Antibody Fv design against a Bacteroidota/Chlorobiota acyl-CoA thioester hydrolase

Target, acyl-CoA thioester hydrolase: MKSHETFVKVRYAETDQMGVVYHGNYPQYLEIARIDWLDSLGVSYKNMEEEGIMLPVFELNLKYHKPITFDENIRIETRLRELPNVKIIFDYIIFNETGEKVTSATSTLVFMDSKTRKPIRCPKYIHEKLEG

Starting Fv, with heavy (HC) and light (LC) chains each numbered sequentially: VH: DVQLQESGPSLVKPSQTLSLTCSVTGDSITRRLWSWIRKFPGNRLEYMGYVTGRGVTYYNPSLKSRISITRDTSKNQYYLDLNSVTTEDTATYYCANNKGDYWGQGTLVTVSA VL: DIVLTQSPATLSVTPGNSVSLSCRASQSIDEQLHWYQQKSHESPRLLIKYGSMRESGIPSRFRGRGRGTRFRLSINSVETEDFGMYFCQQGDSAPYTFGGGTKLEIK

Modelled complex:
Amino acid sequence: MKSHETFVKVRYAETDQMGVVYHGNYPQYLEIARIDWLDSLGVSYKNMEEEGIMLPVFELNLKYHKPITFDENIRIETRLRELPNVKIIFDYIIFNETGEKVTSATSTLVFMDSKTRKPIRCPKYIHEKLEG
Amino acid sequence: DVQLQESGPSLVKPSQTLSLTCSVTGDSITRRLWSWIRKFPGNRLEYMGYVTGRGVTYYNPSLKSRISITRDTSKNQYYLDLNSVTTEDTATYYCANNKGDYWGQGTLVTVSA
Amino acid sequence: DIVLTQSPATLSVTPGNSVSLSCRASQSIDEQLHWYQQKSHESPRLLIKYGSMRESGIPSRFRGRGRGTRFRLSINSVETEDFGMYFCQQGDSAPYTFGGGTKLEIK
């Protein structure tokens, strides 16, 4: 399975009084990277939602190795841990501009039917694109 | 589907600037991180640096201020400039995406008087 | 810089036998270790990412394992097309350094 690289510029609003990104703002970087990863394989969140499939976050784990600051261009490497069943698991590494690993993370999401609000297996057409 | 091809001179004189072009087809260079890597005689590989689709760069400190990596999104190309070369810069130069799944064929550049 | 030490430098094997190549990092790189094959007159070919994740189209006889500082690439039942150079690369922190390589050659 392929990894994908996403670039995000850290904005002032994301930093705290100490001049570093507040720890609570990291999930939005991961979301940008996850959506970008899926888009690169032709899997659109918007299209999934239009088809009645939701992908809510079940679990999120972050490790903060080094701070990041305003105006840095961070690089997020995203990979799919394994082909999904009901859950899809992404692993992330964030690098700063000097190429140092600053954050590692894992997100677990659940495929859900938006009408029944019950977990479902990864739809076949999505699973095939992820096998890619 | 994605293809990379290096082009440029095969012979460069000491003290001159080595300039190479990587032409990318099958994807937009704005979508990936693009690297230069060289292989010395004796099979030692050196990671030289990268440029992002937005133009952010990283350079190996071992190359210090001698290296410049740029890109031209309209031509879908990215470039290596290595200044003040010596015979120690003789190597096969590769362009590759940073993930490492797409590589150019490599171009041998000899630095010789 | 993170130093990757590959061993052995040369490995002679009869086709059909299995081999194991070693890569040791000077500090923990977690699972950020990638393996490449390079045959004569070819560009490097990515085999394994993140220590153990086989790239698309790579035969199952190639297996990677390891985490932290010690990594191995195994090739079950070596085939004639497998001879060439093998390099590890770390993806933990730039510069993304390579090991010195292991030459796999016919016995």
């Amino acid at each position: 399975m392929k990894s994908h690289e996403t670039f995000v510029k850290v904005r002032y609003a994301e930093t705290d009084q100490m001049g570093v990104v507040y720890h609570g703002n990291y999930p939005q970087y991961l979301e940008i990277a996850r959506i970008d990863w899926l888009d690169s394989l032709g899997v659109s969140y918007k299209n999934m939602e239009e088809e009645g499939i939701m992908l809510p976050v079940f679990e999120l784990n972050l490790k903060y190795h080094k701070p990041i600051t305003f105006d840095e261009n961070i690089r997020i490497e995203t990979r799919l841990r394994e082909l999904p069943n009901v859950k899809i698991i992404f692993d992330y590494i964030i690098f700063n501009e000097t190429g140092e690993k600053v954050t590692s993370a894992t997100s677990t999401l659940v495929f859900m039917d938006s009408k029944t609000r019950k977990p479902i297996r990864c739809p076949k057409y999505i699973h095939e694109k992820l096998e890619g | 589907d994605v293809q990379l091809q290096e082009s440029g001179p095969s012979l460069v004189k000491p003290s001159q600037t080595l300039s190479l072009t990587c032409s990318v087809t099958g994807d937009s260079i704005t979508r990936r991180l693009w690297s230069w890597i060289r292989k010395f005689p004796g099979n030692r590989l050196e990671y030289m640096g990268y440029v992002t689709g937005r133009g952010v760069t990283y350079y190996n400190p071992s190359l210090k201020s001698r290296i410049s990596i740029t890109r031209d999104t309209s031509k879908n190309q990215y470039y290596l400039d290595l200044n003040s070369v010596t015979t120690e810069d003789t190597a096969t130069y590769y362009c590759a995406n940073n993930k490492g799944d797409y590589w150019g064929q490599g171009t041998l550049v000899t630095v010789s008087a | 810089d993170i130093v990757l030490t590959q061993s052995p430098a040369t490995l002679s094997v009869t086709p059909g036998n299995s081999v194991s190549l070693s890569c040791r990092a000077s500090q923990s790189i977690d699972e950020q270790l990638h393996w490449y094959q390079q045959k004569s007159h070819e560009s490097p070919r990515l085999l394994i990412k993140y220590g153990s994740m086989r790239e698309s189209g790579i035969p199952s006889r190639f297996r990677g394992r390891g985490r932290g500082t010690r990594f191995r690439l195994s090739i079950n039942s070596v085939e004639t097309e497998d001879f060439g150079m093998y390099f590890c690369q770390q993806g933990d922190s730039a510069p993304y350094t390579f090991g010195g390589g292991t030459k796999l050659e016919i016995k």

All structures and binding effects here are computed predictions, not experimental findings.

The first mutant changes LC alanine 94 to asparagine, with the starting design as the reference. Ala94, in CDR-L3, rests against Gly99 in a target loop, and their backbones share a hydrogen bond. Predicted binding is reduced, and the reference stays. The mutant cannot be placed reliably on the target, so its contacts are unknown. Where two backbones meet this closely, there may be little room for more than a methyl group.

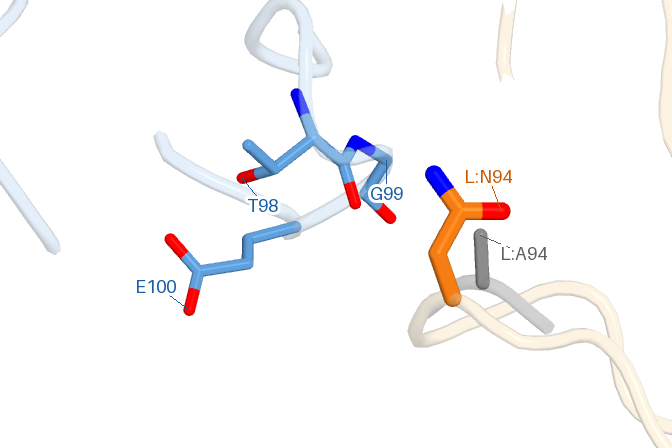
LC alanine 94 to asparagine, overlaid on the reference pose near target Thr98, Gly99 and Glu100, with the old side chain gray, the new one orange and the target blue. Only one of the repeated predictions is pictured each time, with dashes for its possible hydrogen bonds; the description keeps to bonds found in a majority of the models.

The next mutant combines HC tyrosine 102 to serine with LC tyrosine 50 to lysine. HC Tyr102, in CDR-H3, makes no lasting contact with the target. LC Tyr50, in CDR-L2, lies against target Ser3 and Arg79 and hydrogen bonds to Glu77. This is expected to be a weaker binder, and neither mutation is kept. Its binding position is uncertain. Lysine would remove the ring and bring a positive charge near Arg79, but the serine could also matter by disturbing CDR-H3.

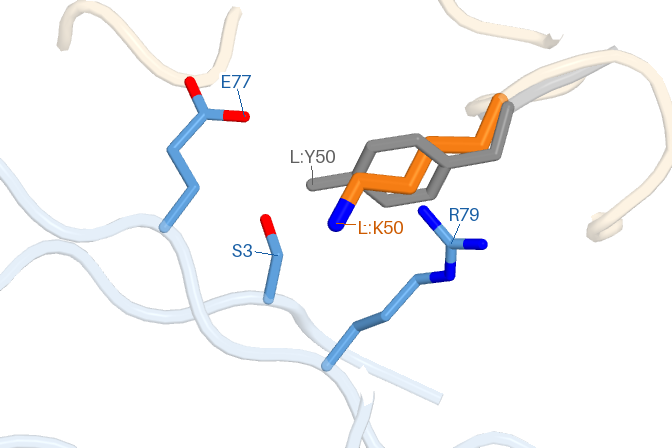
LC tyrosine 50 to lysine, overlaid on the reference pose with target Ser3, Glu77 and Arg79.

LC alanine 94 to proline returns to the residue whose backbone pairs with target Gly99. Predicted binding is reduced, so alanine stays. No dependable pose emerges. Proline adds bulk, restricts the backbone and lacks an amide hydrogen, any of which could upset a close fit against the target loop.

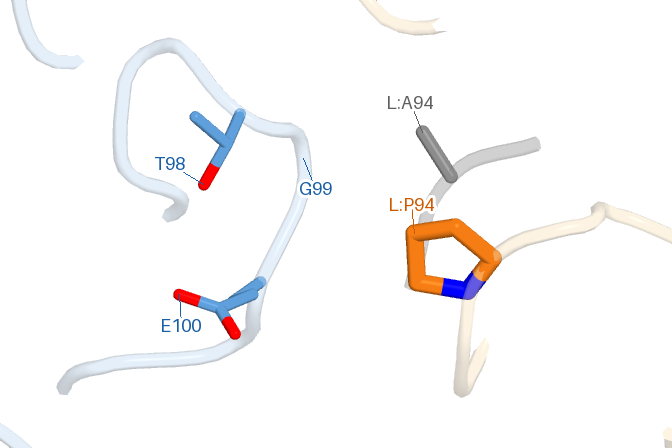
LC alanine 94 to proline, with target Thr98, Gly99 and Glu100.

In CDR-H2, HC valine 56 to leucine alters a residue that touches Asn73 on a target strand. The mutant is expected to be a weaker binder and is set aside. Its placement is too uncertain for contacts to explain the result, though the longer leucine may fit less neatly than the compact valine.

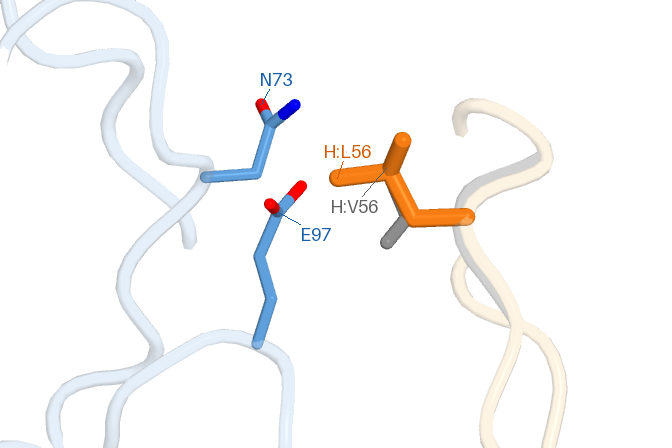
HC valine 56 to leucine, overlaid on the reference pose with target Asn73 and Glu97.

LC tyrosine 50 to tryptophan comes together with LC tyrosine 96 to glutamine. Tyr50 contacts target Ser3, Glu77 and Arg79, while Tyr96, in CDR-L3, hydrogen bonds to target Arg75 and leans on Phe95. The pair reduces predicted binding, and the reference stands. The complex is not modelled with confidence. Tryptophan keeps an aromatic surface but loses the hydroxyl, and glutamine gives up the ring, so either could be responsible.

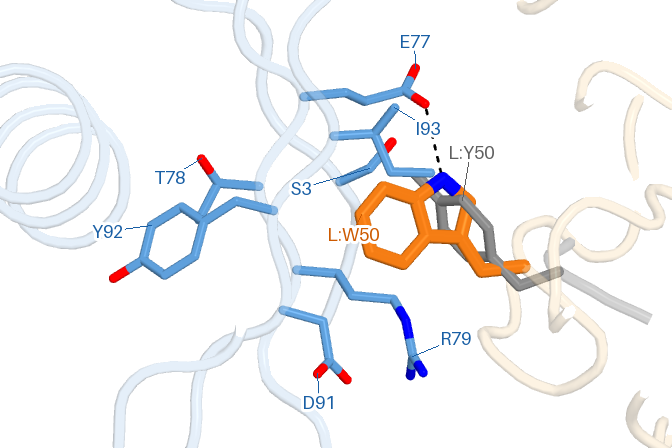
LC tyrosine 50 to tryptophan, with target residues including Ser3, Glu77, Arg79 and Ile93.

LC serine 93 to asparagine changes a CDR-L3 residue that only grazes target Gly99 and Glu100. Predicted binding is improved, and this mutant becomes the reference. Asn93 hydrogen bonds to the backbone of target Lys101. Elsewhere, HC Tyr50 gains a hydrogen bond to the target Gly99 backbone, while HC Asn98 loses its bond to target Glu5. The longer amide probably reaches loop backbone that serine could not, helping the Fv settle against this loop.

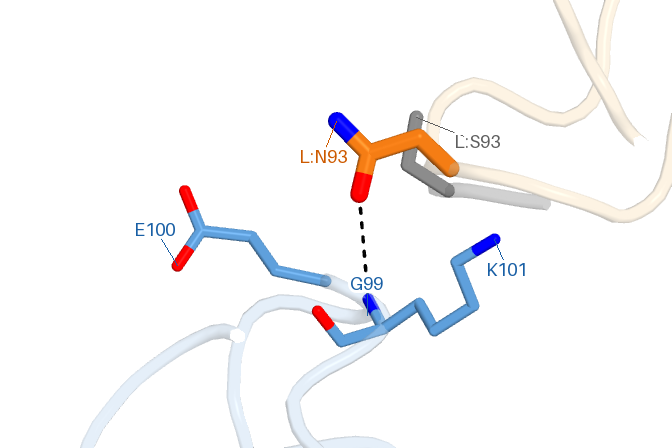
LC serine 93 to asparagine, with target Gly99, Glu100 and Lys101.

Next door, LC aspartate 92 to asparagine removes the charge from a residue that forms a salt bridge with target Lys101. Predicted binding is essentially unchanged, and the reference keeps its aspartate. Asn92 hydrogen bonds to the same lysine, and HC Lys99 loses its contact with target Ser3. A neutral polar partner seems to be enough here, perhaps because LC Asp30 also offers Lys101 a negative charge.

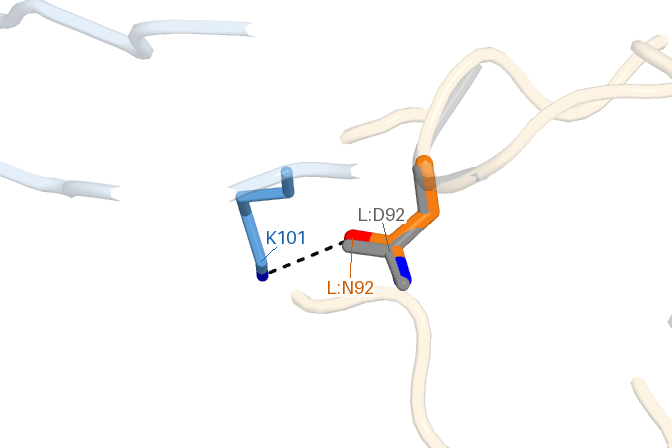
LC aspartate 92 to asparagine, with target Lys101.

Another mutant pairs HC tyrosine 50 to lysine with LC aspartate 92 to asparagine. In the reference, HC Tyr50 of CDR-H2 hydrogen bonds to the backbone of target Glu97 and Gly99, and LC Asp92 pairs with Lys101. It is expected to be a much weaker binder and is dropped. No reliable arrangement on the target is found. Since the asparagine alone makes little difference, the lysine is the likely cause. A flexible, charged side chain may be a poor substitute for a rigid ring that holds a hydroxyl against the loop.

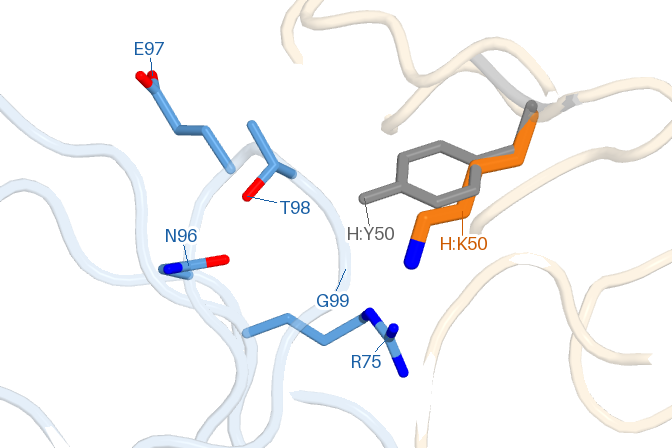
HC tyrosine 50 to lysine, overlaid on the reference pose with target Arg75 and Asn96 through Gly99.

LC asparagine 93 to arginine and LC tyrosine 96 to asparagine both fall in CDR-L3. Asn93 bonds to the backbone of target Lys101, and Tyr96 to target Arg75 and the Gly99 backbone. Predicted binding is greatly reduced, leaving the reference in place. The pose is again uncertain. Arginine would put a positive charge near Lys101, and asparagine may be too short to reach the partners of the tyrosine, but the two effects cannot be separated.

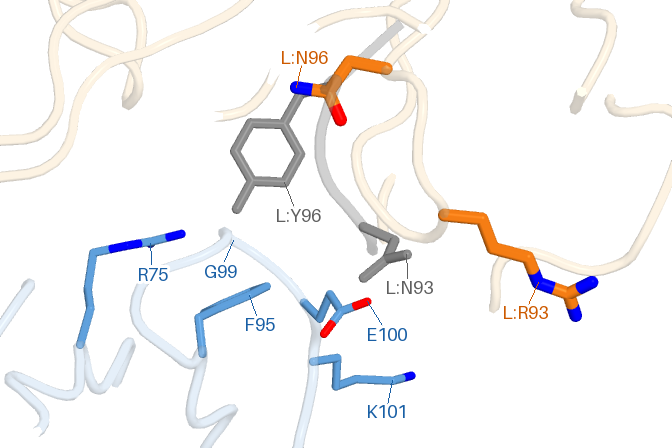
LC asparagine 93 to arginine and LC tyrosine 96 to asparagine, with target Arg75, Phe95, Gly99, Glu100 and Lys101.

HC threonine 52 to tryptophan is made alongside LC glutamate 31 to aspartate. Thr52, in CDR-H2, touches target Phe7, and Glu31, in CDR-L1, forms a salt bridge with target Arg79. The result is expected to be a stronger binder, and both mutations enter the reference. Trp52 lies across target Phe7 and Asn73, while Asp31 keeps the salt bridge. HC Arg54 no longer sits near the like-charged target Lys9, and HC Lys99 loses contact with target Ser3. Broader coverage by the indole ring is a plausible explanation, although neither mutation is tested alone.

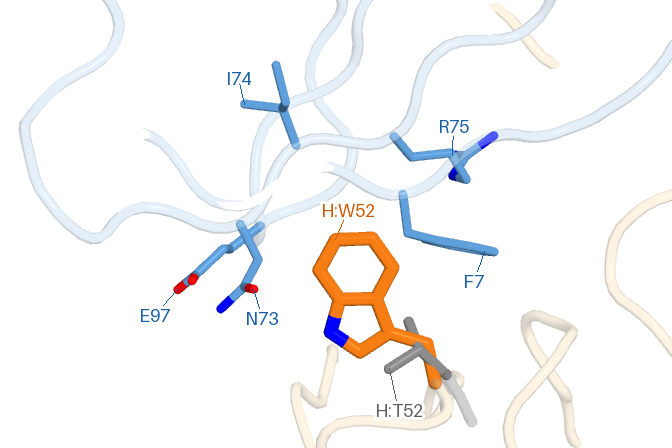
HC threonine 52 to tryptophan, with target Phe7, Asn73, Ile74, Arg75 and Glu97.

Also in CDR-L1, LC glutamine 32 to leucine replaces a polar residue lying against Ile93 on a target strand. Predicted binding is improved, so leucine is carried forward. Leu32 touches the same isoleucine, and LC Met53 picks up a contact with target Arg79. The gain probably comes from matching a nonpolar patch with a nonpolar side chain, which avoids the cost of shielding an amide from water.

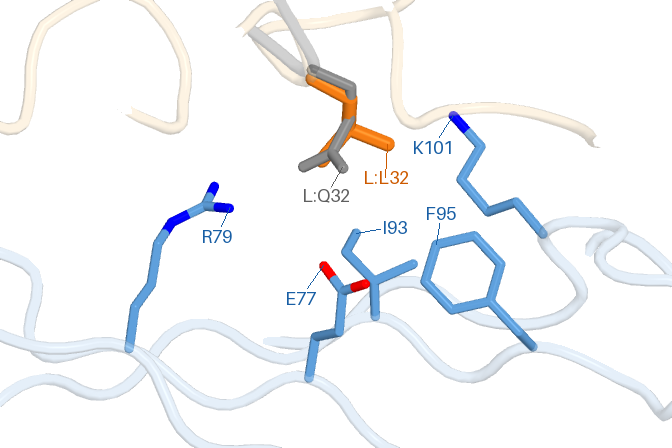
LC glutamine 32 to leucine, with target Glu77, Arg79, Ile93, Phe95 and Lys101.

HC lysine 99 to proline alters CDR-H3. In the current reference, Lys99 rests on target Ser3 and hydrogen bonds to its backbone. This mutant is expected to be a stronger binder and takes over as the reference. Pro99 itself only brushes target Glu77, but other contacts shift. HC Leu33 gains a backbone hydrogen bond to target Glu5 and LC Lys49 a hydrogen bond to target Ser3, while HC Leu33 leaves target Phe7 and LC Tyr96 loses its bond to target Arg75. The benefit appears indirect, possibly through a stiffer loop that seats the Fv differently.

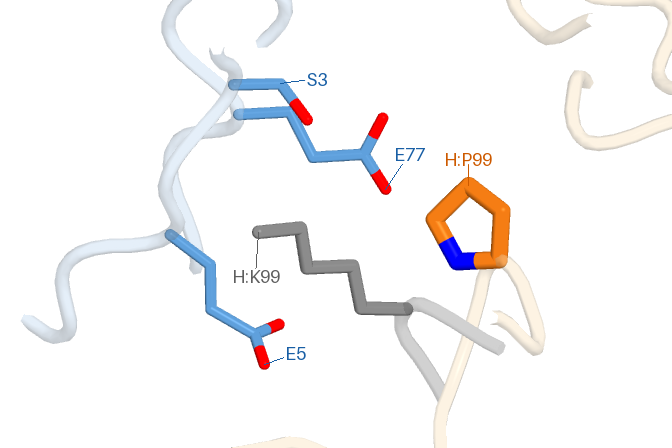
HC lysine 99 to proline, with target Ser3, Glu5 and Glu77.

LC tyrosine 50 to glutamate replaces the residue that hydrogen bonds to target Glu77 and lies against Arg79. Predicted binding is reduced, and tyrosine is retained. Glu50 forms a salt bridge with Arg79, and LC Tyr96 regains its bond to target Arg75, but the new carboxylate also sits close to that of Glu77. Repulsion and the loss of the ring probably outweigh the new pairing.

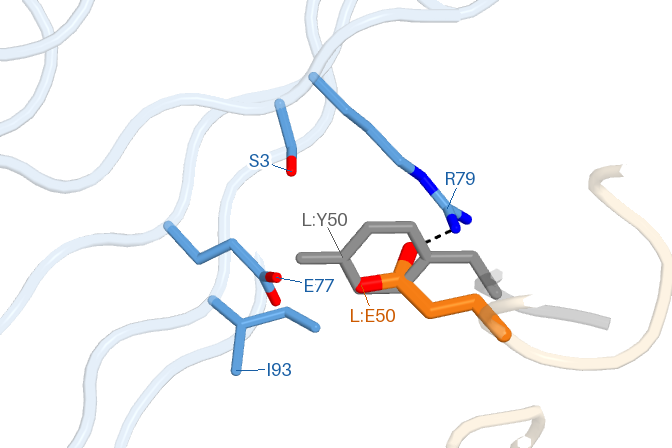
LC tyrosine 50 to glutamate, with target Ser3, Glu77, Arg79 and Ile93.

LC tyrosine 50 to glutamine puts a neutral amide in place of the same contacts with target Glu77 and Arg79. The mutant is expected to be a weaker binder, and the reference holds. Gln50 makes only glancing contact with target Arg79 and Ile93, and LC Asp31 loses its salt bridge to Arg79. Repulsion alone therefore seems not to explain the glutamate result. Tyrosine likely suits this spot because it offers both a flat surface for the arginine and a hydroxyl for Glu77.

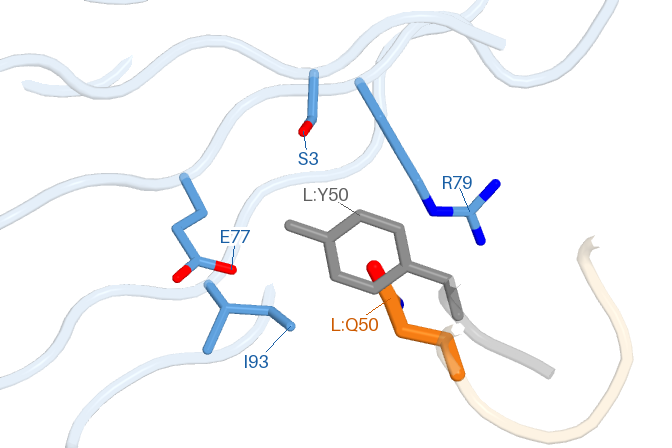
LC tyrosine 50 to glutamine, with target Ser3, Glu77, Arg79 and Ile93.

The best design overall is the reference established by HC lysine 99 to proline, which also carries HC Trp52 and LC Asp31, Leu32 and Asn93. It is expected to be a much stronger binder than the starting Fv, and its interface is modelled with confidence.

Final Fv: VH: DVQLQESGPSLVKPSQTLSLTCSVTGDSITRRLWSWIRKFPGNRLEYMGYVWGRGVTYYNPSLKSRISITRDTSKNQYYLDLNSVTTEDTATYYCANNPGDYWGQGTLVTVSA VL: DIVLTQSPATLSVTPGNSVSLSCRASQSIDDLLHWYQQKSHESPRLLIKYGSMRESGIPSRFRGRGRGTRFRLSINSVETEDFGMYFCQQGDNAPYTFGGGTKLEIK

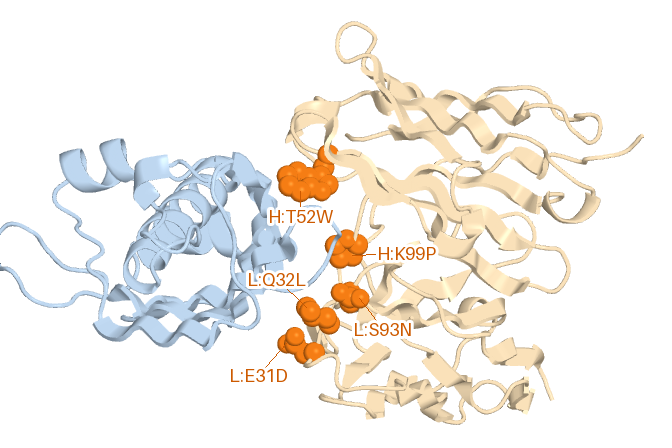
The final complex, with the target pale blue, the Fv pale orange and the side chains that differ from the start as orange spheres.

The predictions favor a binder that grips the target loop from Glu97 to Lys101, largely through its backbone. That calls for a small residue at LC 94 against Gly99, tyrosines at HC 50 and LC 96 to bond to the loop, and asparagine at LC 93, which in the final model lies against Glu100. Target Lys101 pairs with LC Asp30 and Asp92, though a neutral amide is tolerated at LC 92.

On the neighboring strands, the favored side chains are leucine at LC 32 over target Ile93, tyrosine at LC 50 for Glu77 and Arg79, and an acidic residue at LC 31 for Arg79. Tryptophan at HC 52, adopted as one of a pair of mutations, covers target Phe7 and Asn73 through Arg75, with a compact valine nearby at HC 56. Proline at HC 99 seems to help with hardly any contact of its own. The predictions argue against asparagine or proline at LC 94, leucine at HC 56, lysine at HC 50, and trading the LC 50 tyrosine for a flexible polar or charged side chain, even one that gains a salt bridge.